# Fitting a minibinder to an exported Proteus protein

How can a small protein grip a surface where backbone groups, hydroxyls, charges and greasy side chains lie side by side? Polar groups that give up water need new partners, while nonpolar groups need a cover of matching shape. This is the problem posed by our target, a periplasmic or exported protein from Proteus, possibly represented here by a single domain.

Target sequence: MRRFLLAGMLMVFSFQAFSASLSTVSKLQFGDEWPFTREEVMLNCRADGAWFVINPATLVQYPLNDIAMTQMKSGKVNAQLIDVILLADPNDPEKKKSVEAIQSAFKLLCDKN

Starting binder, 90 residues: MTKEEFLNKSLNKDSKEELEEGLKRAIKYYQPGMWLAQIKFEGLDGKIRYFIMPLKQKASNEEEAKEYVKGEFSNVEVLAAVKADPALLQ

The predicted pose of the binder on its target:
């Protein structure tokens, strides 16, 4: 009796956690503010507050906020540094383009869910 | 479920290219017992998107696999799910 209740409670808690949100953004939406080498990426706003950009062709994910970065560095998730998919800053080729517009898109996606 | 059944259950004209690319990606990341789900969702530009998602959770049948995806994402529609075996992924 108690063992089944514990298993049921674990399943219920897992199912009752609020879910991640998934969407896409593209270069056409952002114009010159688009920072990525690819023309379309997925955004994954996870329930624990981590923000991941995903290349849909390879399934590689890239952390965009501190929560996601910490998860990558600790080995909790398999991810790569976002810098590898960023375009160079057109005004300073030694720097990467800002991700500020994408961070705003994440805030919009995460607040809806 | 066969590859053809999975494709036919999920297909419309807009999803065909993603289904083929999604199966190729699933081969790359294959692990025994893995399930694939075809999902439909909305981009922030308002356009409909399709995606083949490899699942981390084990399932005993299609309905259980679909329930896991519905529980994981609040904003997707799950069109189909299939167990990824080597014959499916050729």
């Amino acid at each position: 009796m108690r063992r089944f209740l514990l298993a049921g409670m674990l399943m219920v808690f897992s199912f009752q956690a609020f879910s991640a949100s998934l969407s896409t953004v593209s270069k056409l939406q952002f114009g010159d503010e688009w920072p990525f080498t690819r023309e379309e990426v997925m955004l994954n706003c996870r329930a624990d507050g981590a923000w991941f950009v995903i290349n849909p062709a390879t399934l590689v994910q890239y952390p965009l906020n501190d929560i996601a970065m910490t998860q990558m560095k600790s080995g909790k998730v398999n991810a790569q540094l976002i810098d590898v998919i960023l375009l160079a800053d057109p005004n300073d080729p030694e720097k990467k383009k800002s991700v500020e517009a994408i961070q705003s898109a994440f805030k919009l996606l995460c607040d809806k869910n | 479920m066969t590859k053809e059944e999975f494709l036919n259950k999920s297909l419309n004209k807009d999803s065909k290219e993603e289904l083929e690319e999604g199966l190729k990606r699933a081969i790359k990341y294959y692990q025994p017992g893995m399930w694939l789900a075809q999902i439909k969702f909305e981009g922030l530009d308002g356009k409909i998107r399709y995606f083949i998602m490899p699942l981390k959770q084990k399932a005993s049948n299609e309905e259980e696999a679909k329930e896991y995806v519905k529980g994981e994402f609040s904003n997707v529609e799950v069109l189909a799910a299939v167990k990824a075996d080597p014959a499916l992924l050729q």

None of these binders has been made or assayed; all structures and binding effects are predictions.

The starting design, our initial lead, lies along the target strand from Ala20 to Val25 and reaches a neighboring patch that includes target Met42, Pro56 and Leu59. Every swap is in the binder, and each mutant is built on the current lead and compared with it.

## 1. What does Pro54Val do in the second strand?

Prediction: The swap is expected to reduce affinity sharply. Binder Pro54 rests against target Leu59, whereas the valine mutant has no reliable modelled placement. Both residues are small and nonpolar, so proline's ring shape or its restraint on the backbone may be what matters.

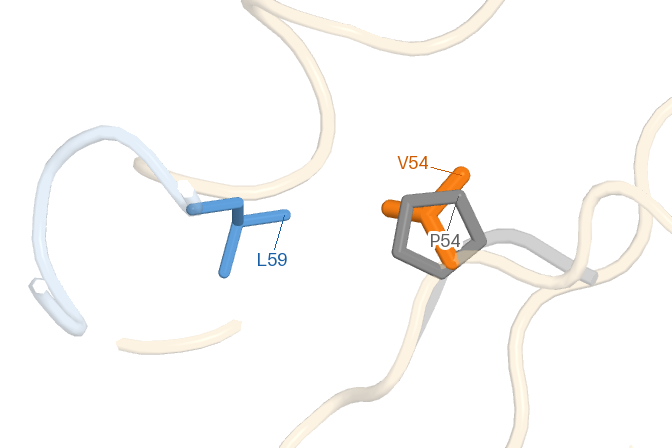
Pro54Val beside target Leu59, with the old side chain gray, the new one orange and the target blue. The close-ups each come from a single predicted structure, whose polar contacts are dashed; the discussion ignores those that don't recur across predictions.

## 2. How do Gln38Ala, Phe41Leu and Asp45Ser fare together?

Prediction: They are predicted to weaken binding. In the binder's first strand, position 38 makes no lasting contact either way, and Leu41 still meets target Leu22, Ser23 and Thr24. Loop residue Ser45 still meets target Gln29. Elsewhere, binder Arg25 loses its hydrogen bond to target Pro56, and binder Phe51 trades target Leu59 for Thr24. The fit seems to shift, but no single swap can be blamed.

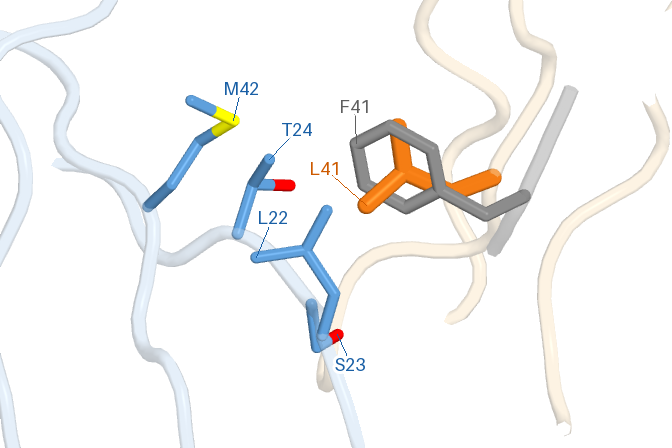
Phe41Leu with target Leu22, Ser23, Thr24 and Met42.

## 3. What about the loop swaps Lys9Glu and Asp45Ser?

Prediction: This pair is predicted to be very harmful. Binder Lys9 has no steady partner, Asp45 lies against target Gln29, and the mutant cannot be placed with confidence. Since serine preserves the Gln29 contact in mutant 2, the contacts do not explain this result.

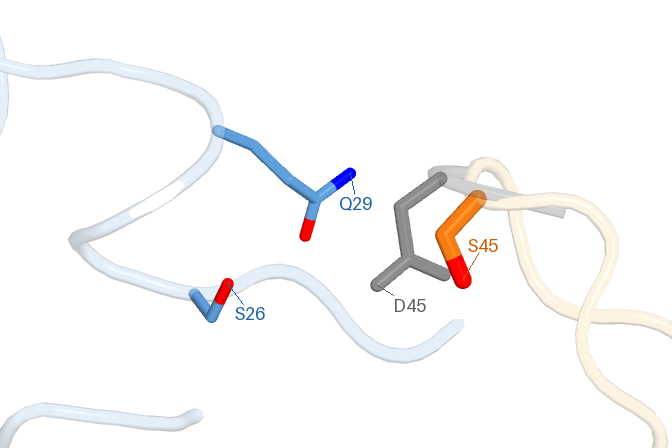
Asp45Ser near target Ser26 and Gln29.

## 4. What follows from Phe41Trp, Glu67Met and Phe73Asp?

Prediction: The combination is predicted to be strongly deleterious. In the current lead, Phe41 and Phe73 both touch target Leu22, while Glu67, in the third helix, has no steady contact. The mutant's binding geometry is uncertain. A larger ring could crowd that leucine, and a carboxylate would cover it poorly, but these effects are not separated.

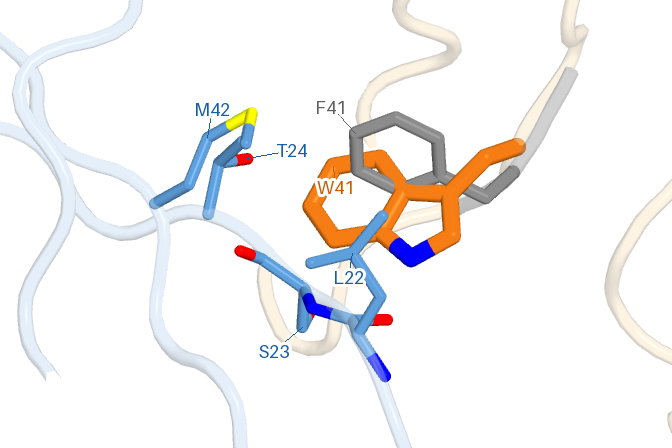
Phe41Trp laid onto the earlier design's pose, with target Leu22, Ser23, Thr24 and Met42.

## 5. How does the binder respond to Leu7Lys and Asn61Ser?

Prediction: These swaps are predicted to be helpful. Neither position 7, in the first helix, nor position 61, in a loop, holds a steady target contact before or after. An effect on the binder's own fold is possible, though the contacts offer no explanation. This mutant becomes the current lead.

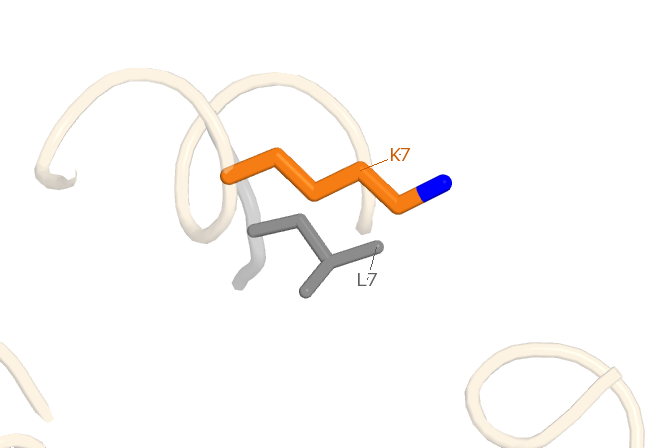
Leu7Lys, with no target residue near enough to draw.

## 6. What happens with Arg25Val, Tyr29Glu and Leu44Ile?

Prediction: Together they are expected to reduce affinity greatly, and no dependable complex emerges. In the current lead's second helix, Arg25 and Tyr29 hydrogen-bond to the backbone of target Pro56 and Thr58, respectively. Loop residue Leu44 bonds through its backbone to target Ser23 and Thr24. Losing the side-chain donors could matter, as could isoleucine's branching close to the backbone.

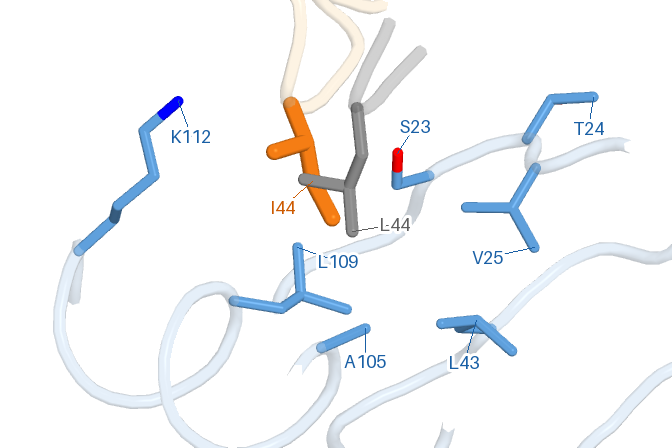
Leu44Ile among target Ser23, Thr24, Val25, Ala105 and Leu109.

## 7. What do Lys9Glu, Gly43Ala and Ser74His bring?

Prediction: The trio is predicted to strengthen binding. In its loop, binder His74 keeps serine's backbone bond to target Ala20, and adds packing against target Ser19 and Ser21 and a hydrogen bond to the latter. A polar ring plausibly suits this hydroxyl-rich stretch. Binder Ala43 settles against target Thr24, which glycine only grazes, while Glu9 merely brushes the target.

Nearby, binder Leu11 takes over from Arg25 in bonding to target Pro56 and touching Leu59, and binder Asn12 gains a bond to target Thr24. The credit cannot be divided, and all three swaps enter the current lead.

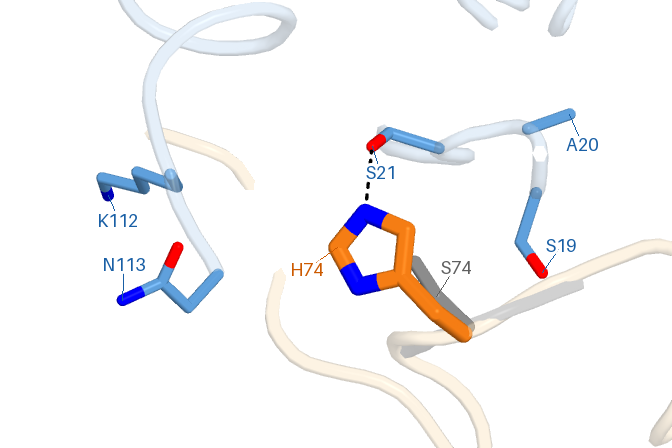
Ser74His with target Ser19, Ala20, Ser21, Lys112 and Asn113.

## 8. What does the added hydroxyl of Phe51Tyr do?

Prediction: It is predicted to weaken binding severely. Phe51, in the binder's second strand, covers target Met42 and Leu59. Tyrosine keeps Met42 but leaves Leu59 and hydrogen-bonds to the backbone of target Pro56, while binder Leu11 loses its hold on both Pro56 and Leu59. The hydroxyl may displace a better partner, and new bonds from binder Ser10 and Tyr30 apparently do not compensate.

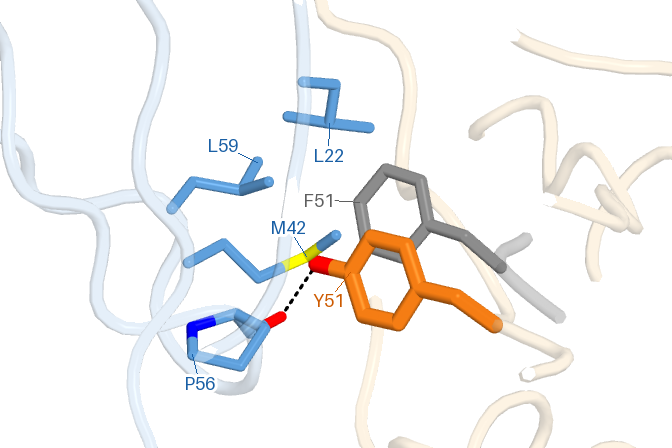
Phe51Tyr with target Leu22, Met42, Pro56 and Leu59.

## 9. How does Leu44Asp fare?

Prediction: The swap is predicted to be highly deleterious. The current lead's Leu44 nestles against target Val25, Ala105 and Leu109, and with aspartate no convincing arrangement is found. The likely cost is stripping water from a charge among nonpolar groups that offer nothing in return.

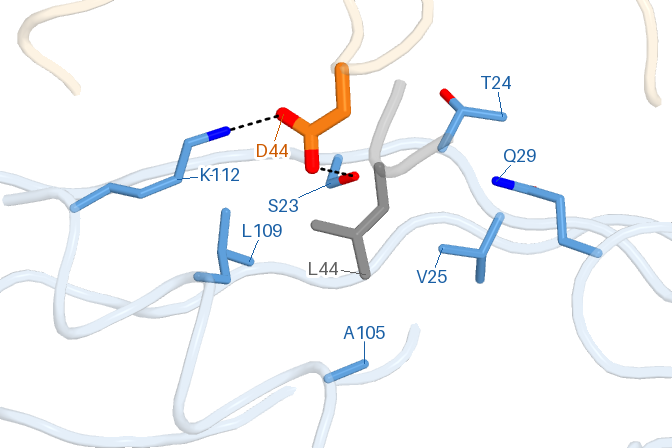
Leu44Asp with target Thr24, Val25, Ala105 and Leu109.

## 10. What comes of Tyr30Trp with Asp45Leu?

Prediction: These loop swaps are expected to reduce affinity markedly. Binder position 30 loses its faint touch on target Leu59, and Leu45 meets target Gln29 as aspartate does. Binder Arg25 regains its bond to target Pro56, but binder Leu11 lets go of Pro56 and Leu59, and Asn12 loses its bond to target Thr24. Disturbing that binder loop may outweigh the contacts gained.

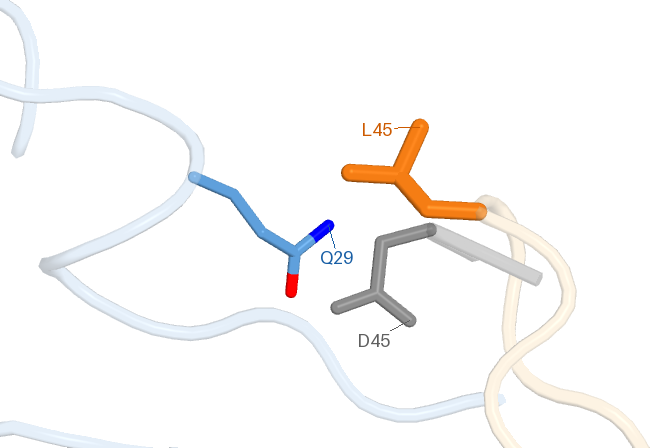
Asp45Leu beside target Gln29.

## 11. What is the effect of Phe41Tyr, Asp45Glu and Phe73Gln?

Prediction: The mutant's swaps are predicted to be very harmful. Binder Tyr41 keeps its packing and adds a hydrogen bond to target Thr24, and Glu45 stays against target Gln29. However, binder positions 73 and 76 both lose target Leu22, and His74 loses its bond to target Ser21. Uncovering the leucine is a plausible cause, although Phe73Gln is not tested alone.

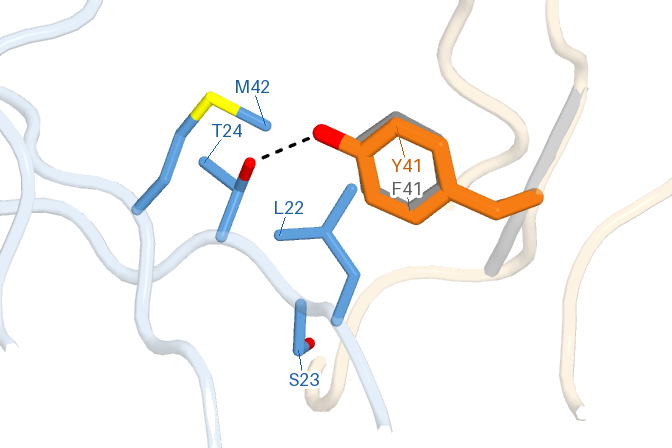
Phe41Tyr with target Leu22, Ser23, Thr24 and Met42.

## 12. Where do Glu9Asp and Leu11Lys take the design?

Prediction: They are predicted to weaken binding greatly, leaving the binder's position unresolved. Binder Glu9 only skims the target, whereas Leu11 pairs backbones with target Pro56 and leans on Leu59. Putting a charge at that leucine-to-leucine contact is the likelier cause, but this remains an inference.

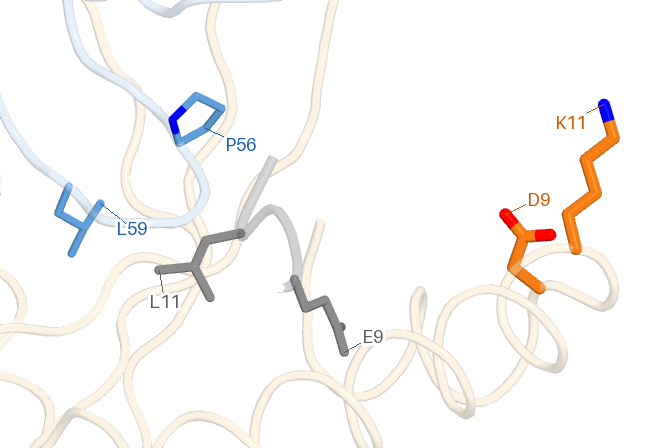
Leu11Lys and Glu9Asp laid onto the earlier design's pose, near target Pro56 and Leu59.

## 13. What about Ala43Leu, Pro54Tyr and Asn75Met?

Prediction: This set is predicted to be strongly deleterious, with no trustworthy bound structure. In the current lead, Ala43 touches target Thr24, Pro54 touches target Leu59, and loop residue Asn75 hydrogen-bonds to the backbone of target Leu22. The bulkier replacements may not fit, and methionine cannot reproduce an amide's hydrogen bonding.

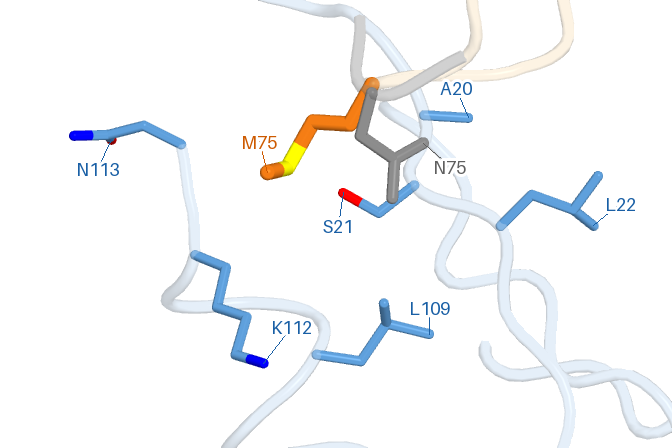
Asn75Met laid onto the earlier design's pose, with target Ala20, Ser21 and Leu22.

## 14. How do Lys7Phe, Pro54Glu and Glu72Lys play out?

Prediction: They are expected to reduce affinity steeply, and the model finds no clear docking. Binder Lys7 scarcely reaches target Ala57, and Glu72, in the third helix, holds target Ala20 through backbone atoms that lysine also has. Suspicion falls on replacing Pro54 beside target Leu59, given mutant 1, though the other swaps may contribute.

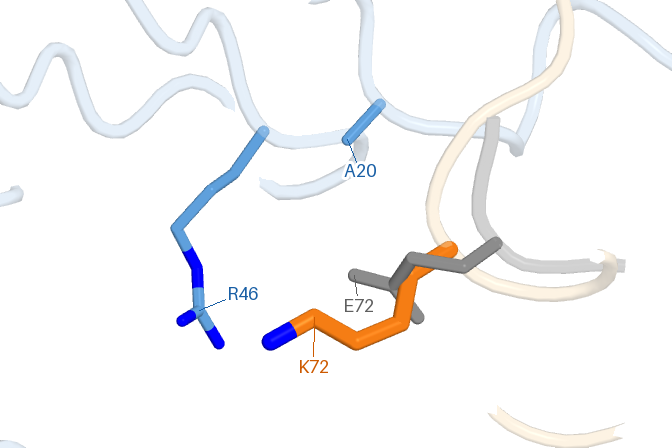
Glu72Lys with target Ala20 and Arg46.

## 15. What does the loop swap Asn12Leu do?

Prediction: It is expected to enhance affinity. Binder Asn12 hydrogen-bonds to target Thr24 and Glu40 and touches Met42 and Pro56. Leucine gives up the bonds and packs against all of these residues. Exposed hydrogen bonds often yield little because water competes for them, so covering the carbon atoms here may be worth more. Binder Phe41 also shifts from target Met42 to Leu22, and Ala43 eases off target Thr24. Leu12 joins the current lead.

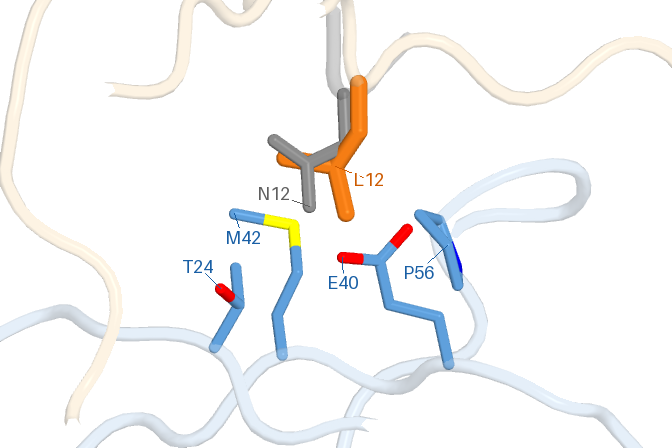
Asn12Leu with target Thr24, Glu40, Met42 and Pro56.

## 16. How does Phe41Trp behave on its own?

Prediction: Alone, it is predicted to be very harmful. Tryptophan retains target Ser23 and Thr24 but loses Leu22. Binder Glu42 and Leu44 also lose backbone bonds to target Ser23 and Thr24, respectively, and Leu44 parts from target Val25. The larger ring appears to pry the chains apart.

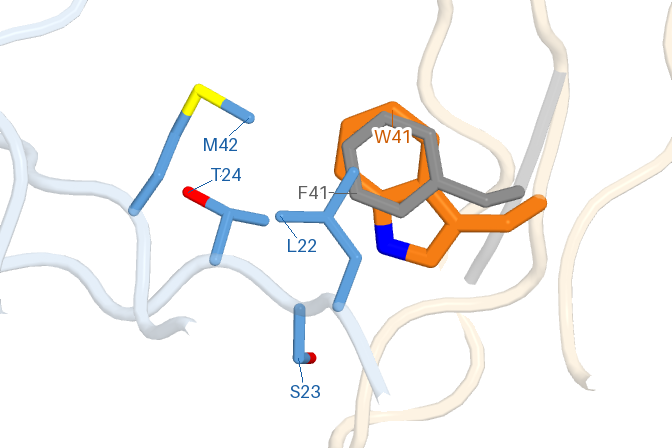
Phe41Trp beside target Leu22, Ser23, Thr24 and Met42.

## 17. What if Phe51Tyr comes with His74Arg?

Prediction: The pair is predicted to weaken binding substantially. Binder Tyr51 again keeps target Met42 and loses Leu59. Binder Arg74 retains the backbone bond to target Ala20 and adds bonds to the backbone of target Ser19 and Asn113, but abandons Ser21. Mutant 8 suggests that tyrosine could account for the decline, leaving arginine's effect unknown.

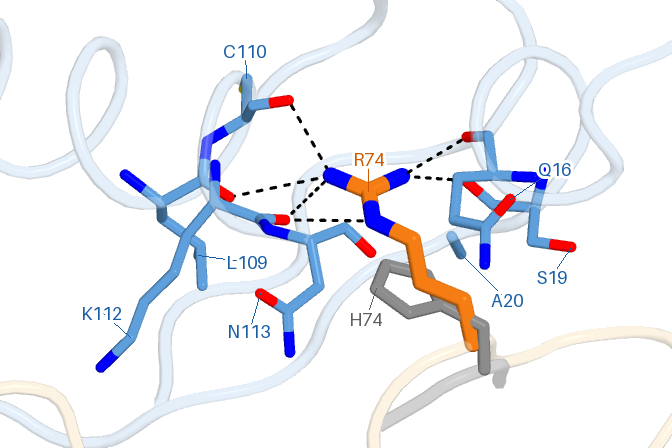
His74Arg with target Ser19, Ala20, Lys112 and Asn113.

## 18. What does the isomer swap Leu11Ile do?

Prediction: It is predicted to be highly deleterious. Isoleucine keeps leucine's contacts and adds packing on target Met42 and Pro56. Farther away, despite some new contacts, binder Phe41 loses target Leu22, and binder Glu42 and Leu44 lose backbone bonds to target Ser23 and Thr24. Moving the branch point may tilt the binder away from that strand.

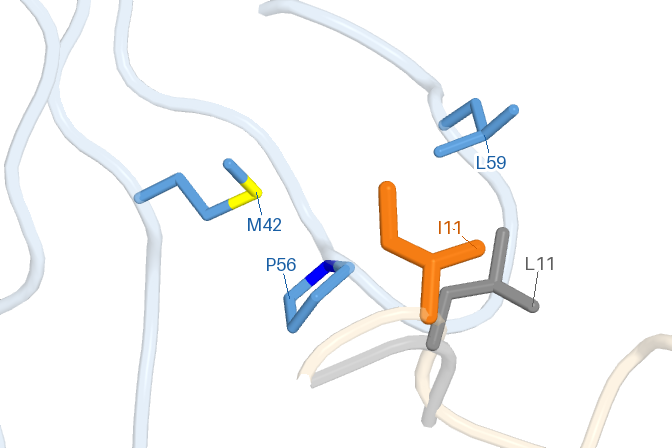
Leu11Ile with target Met42, Pro56 and Leu59.

## What does this target want from a binder?

The best design is mutant 15, carrying Leu7Lys, Lys9Glu, Asn12Leu, Gly43Ala, Asn61Ser and Ser74His. Together these are predicted to strengthen binding greatly over the start, and the interface is modelled with confidence.

Final sequence: MTKEEFKNESLLKDSKEELEEGLKRAIKYYQPGMWLAQIKFEALDGKIRYFIMPLKQKASSEEEAKEYVKGEFHNVEVLAAVKADPALLQ

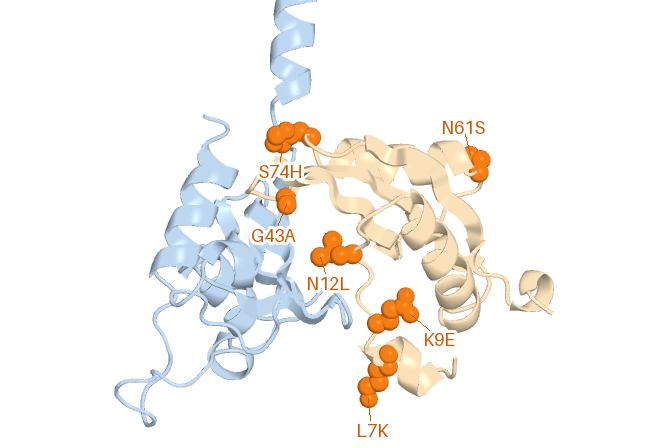
The final complex, with the target pale blue, the binder pale orange and side chains that differ from the start as orange spheres.

The predictions favor a binder that follows the target strand with hydrogen bonds: binder Glu72 and His74 to target Ala20, Asn75 to target Leu22, and Glu42 and Leu44 to the target's Ser23 and Thr24 segment. Binder Arg49 keeps a salt bridge to target Glu40, though no swap probes it.

They also favor closely fitted nonpolar side chains. Binder Phe41, Phe73 and Val76 surround target Leu22, and Leu44 covers target Val25, Ala105 and Leu109. Binder Leu11, Leu12, Phe51 and Pro54 share the target's Met42, Pro56 and Leu59 patch. Histidine at 74 and alanine at 43 are favored only as part of a group.

The single swaps argue against a negative charge at binder position 44, a larger ring at 41, a hydroxyl at 51, isoleucine at 11 and valine at 54. Above all, the predictions favor adding contacts only where the existing backbone hydrogen bonds to the target strand stay in place.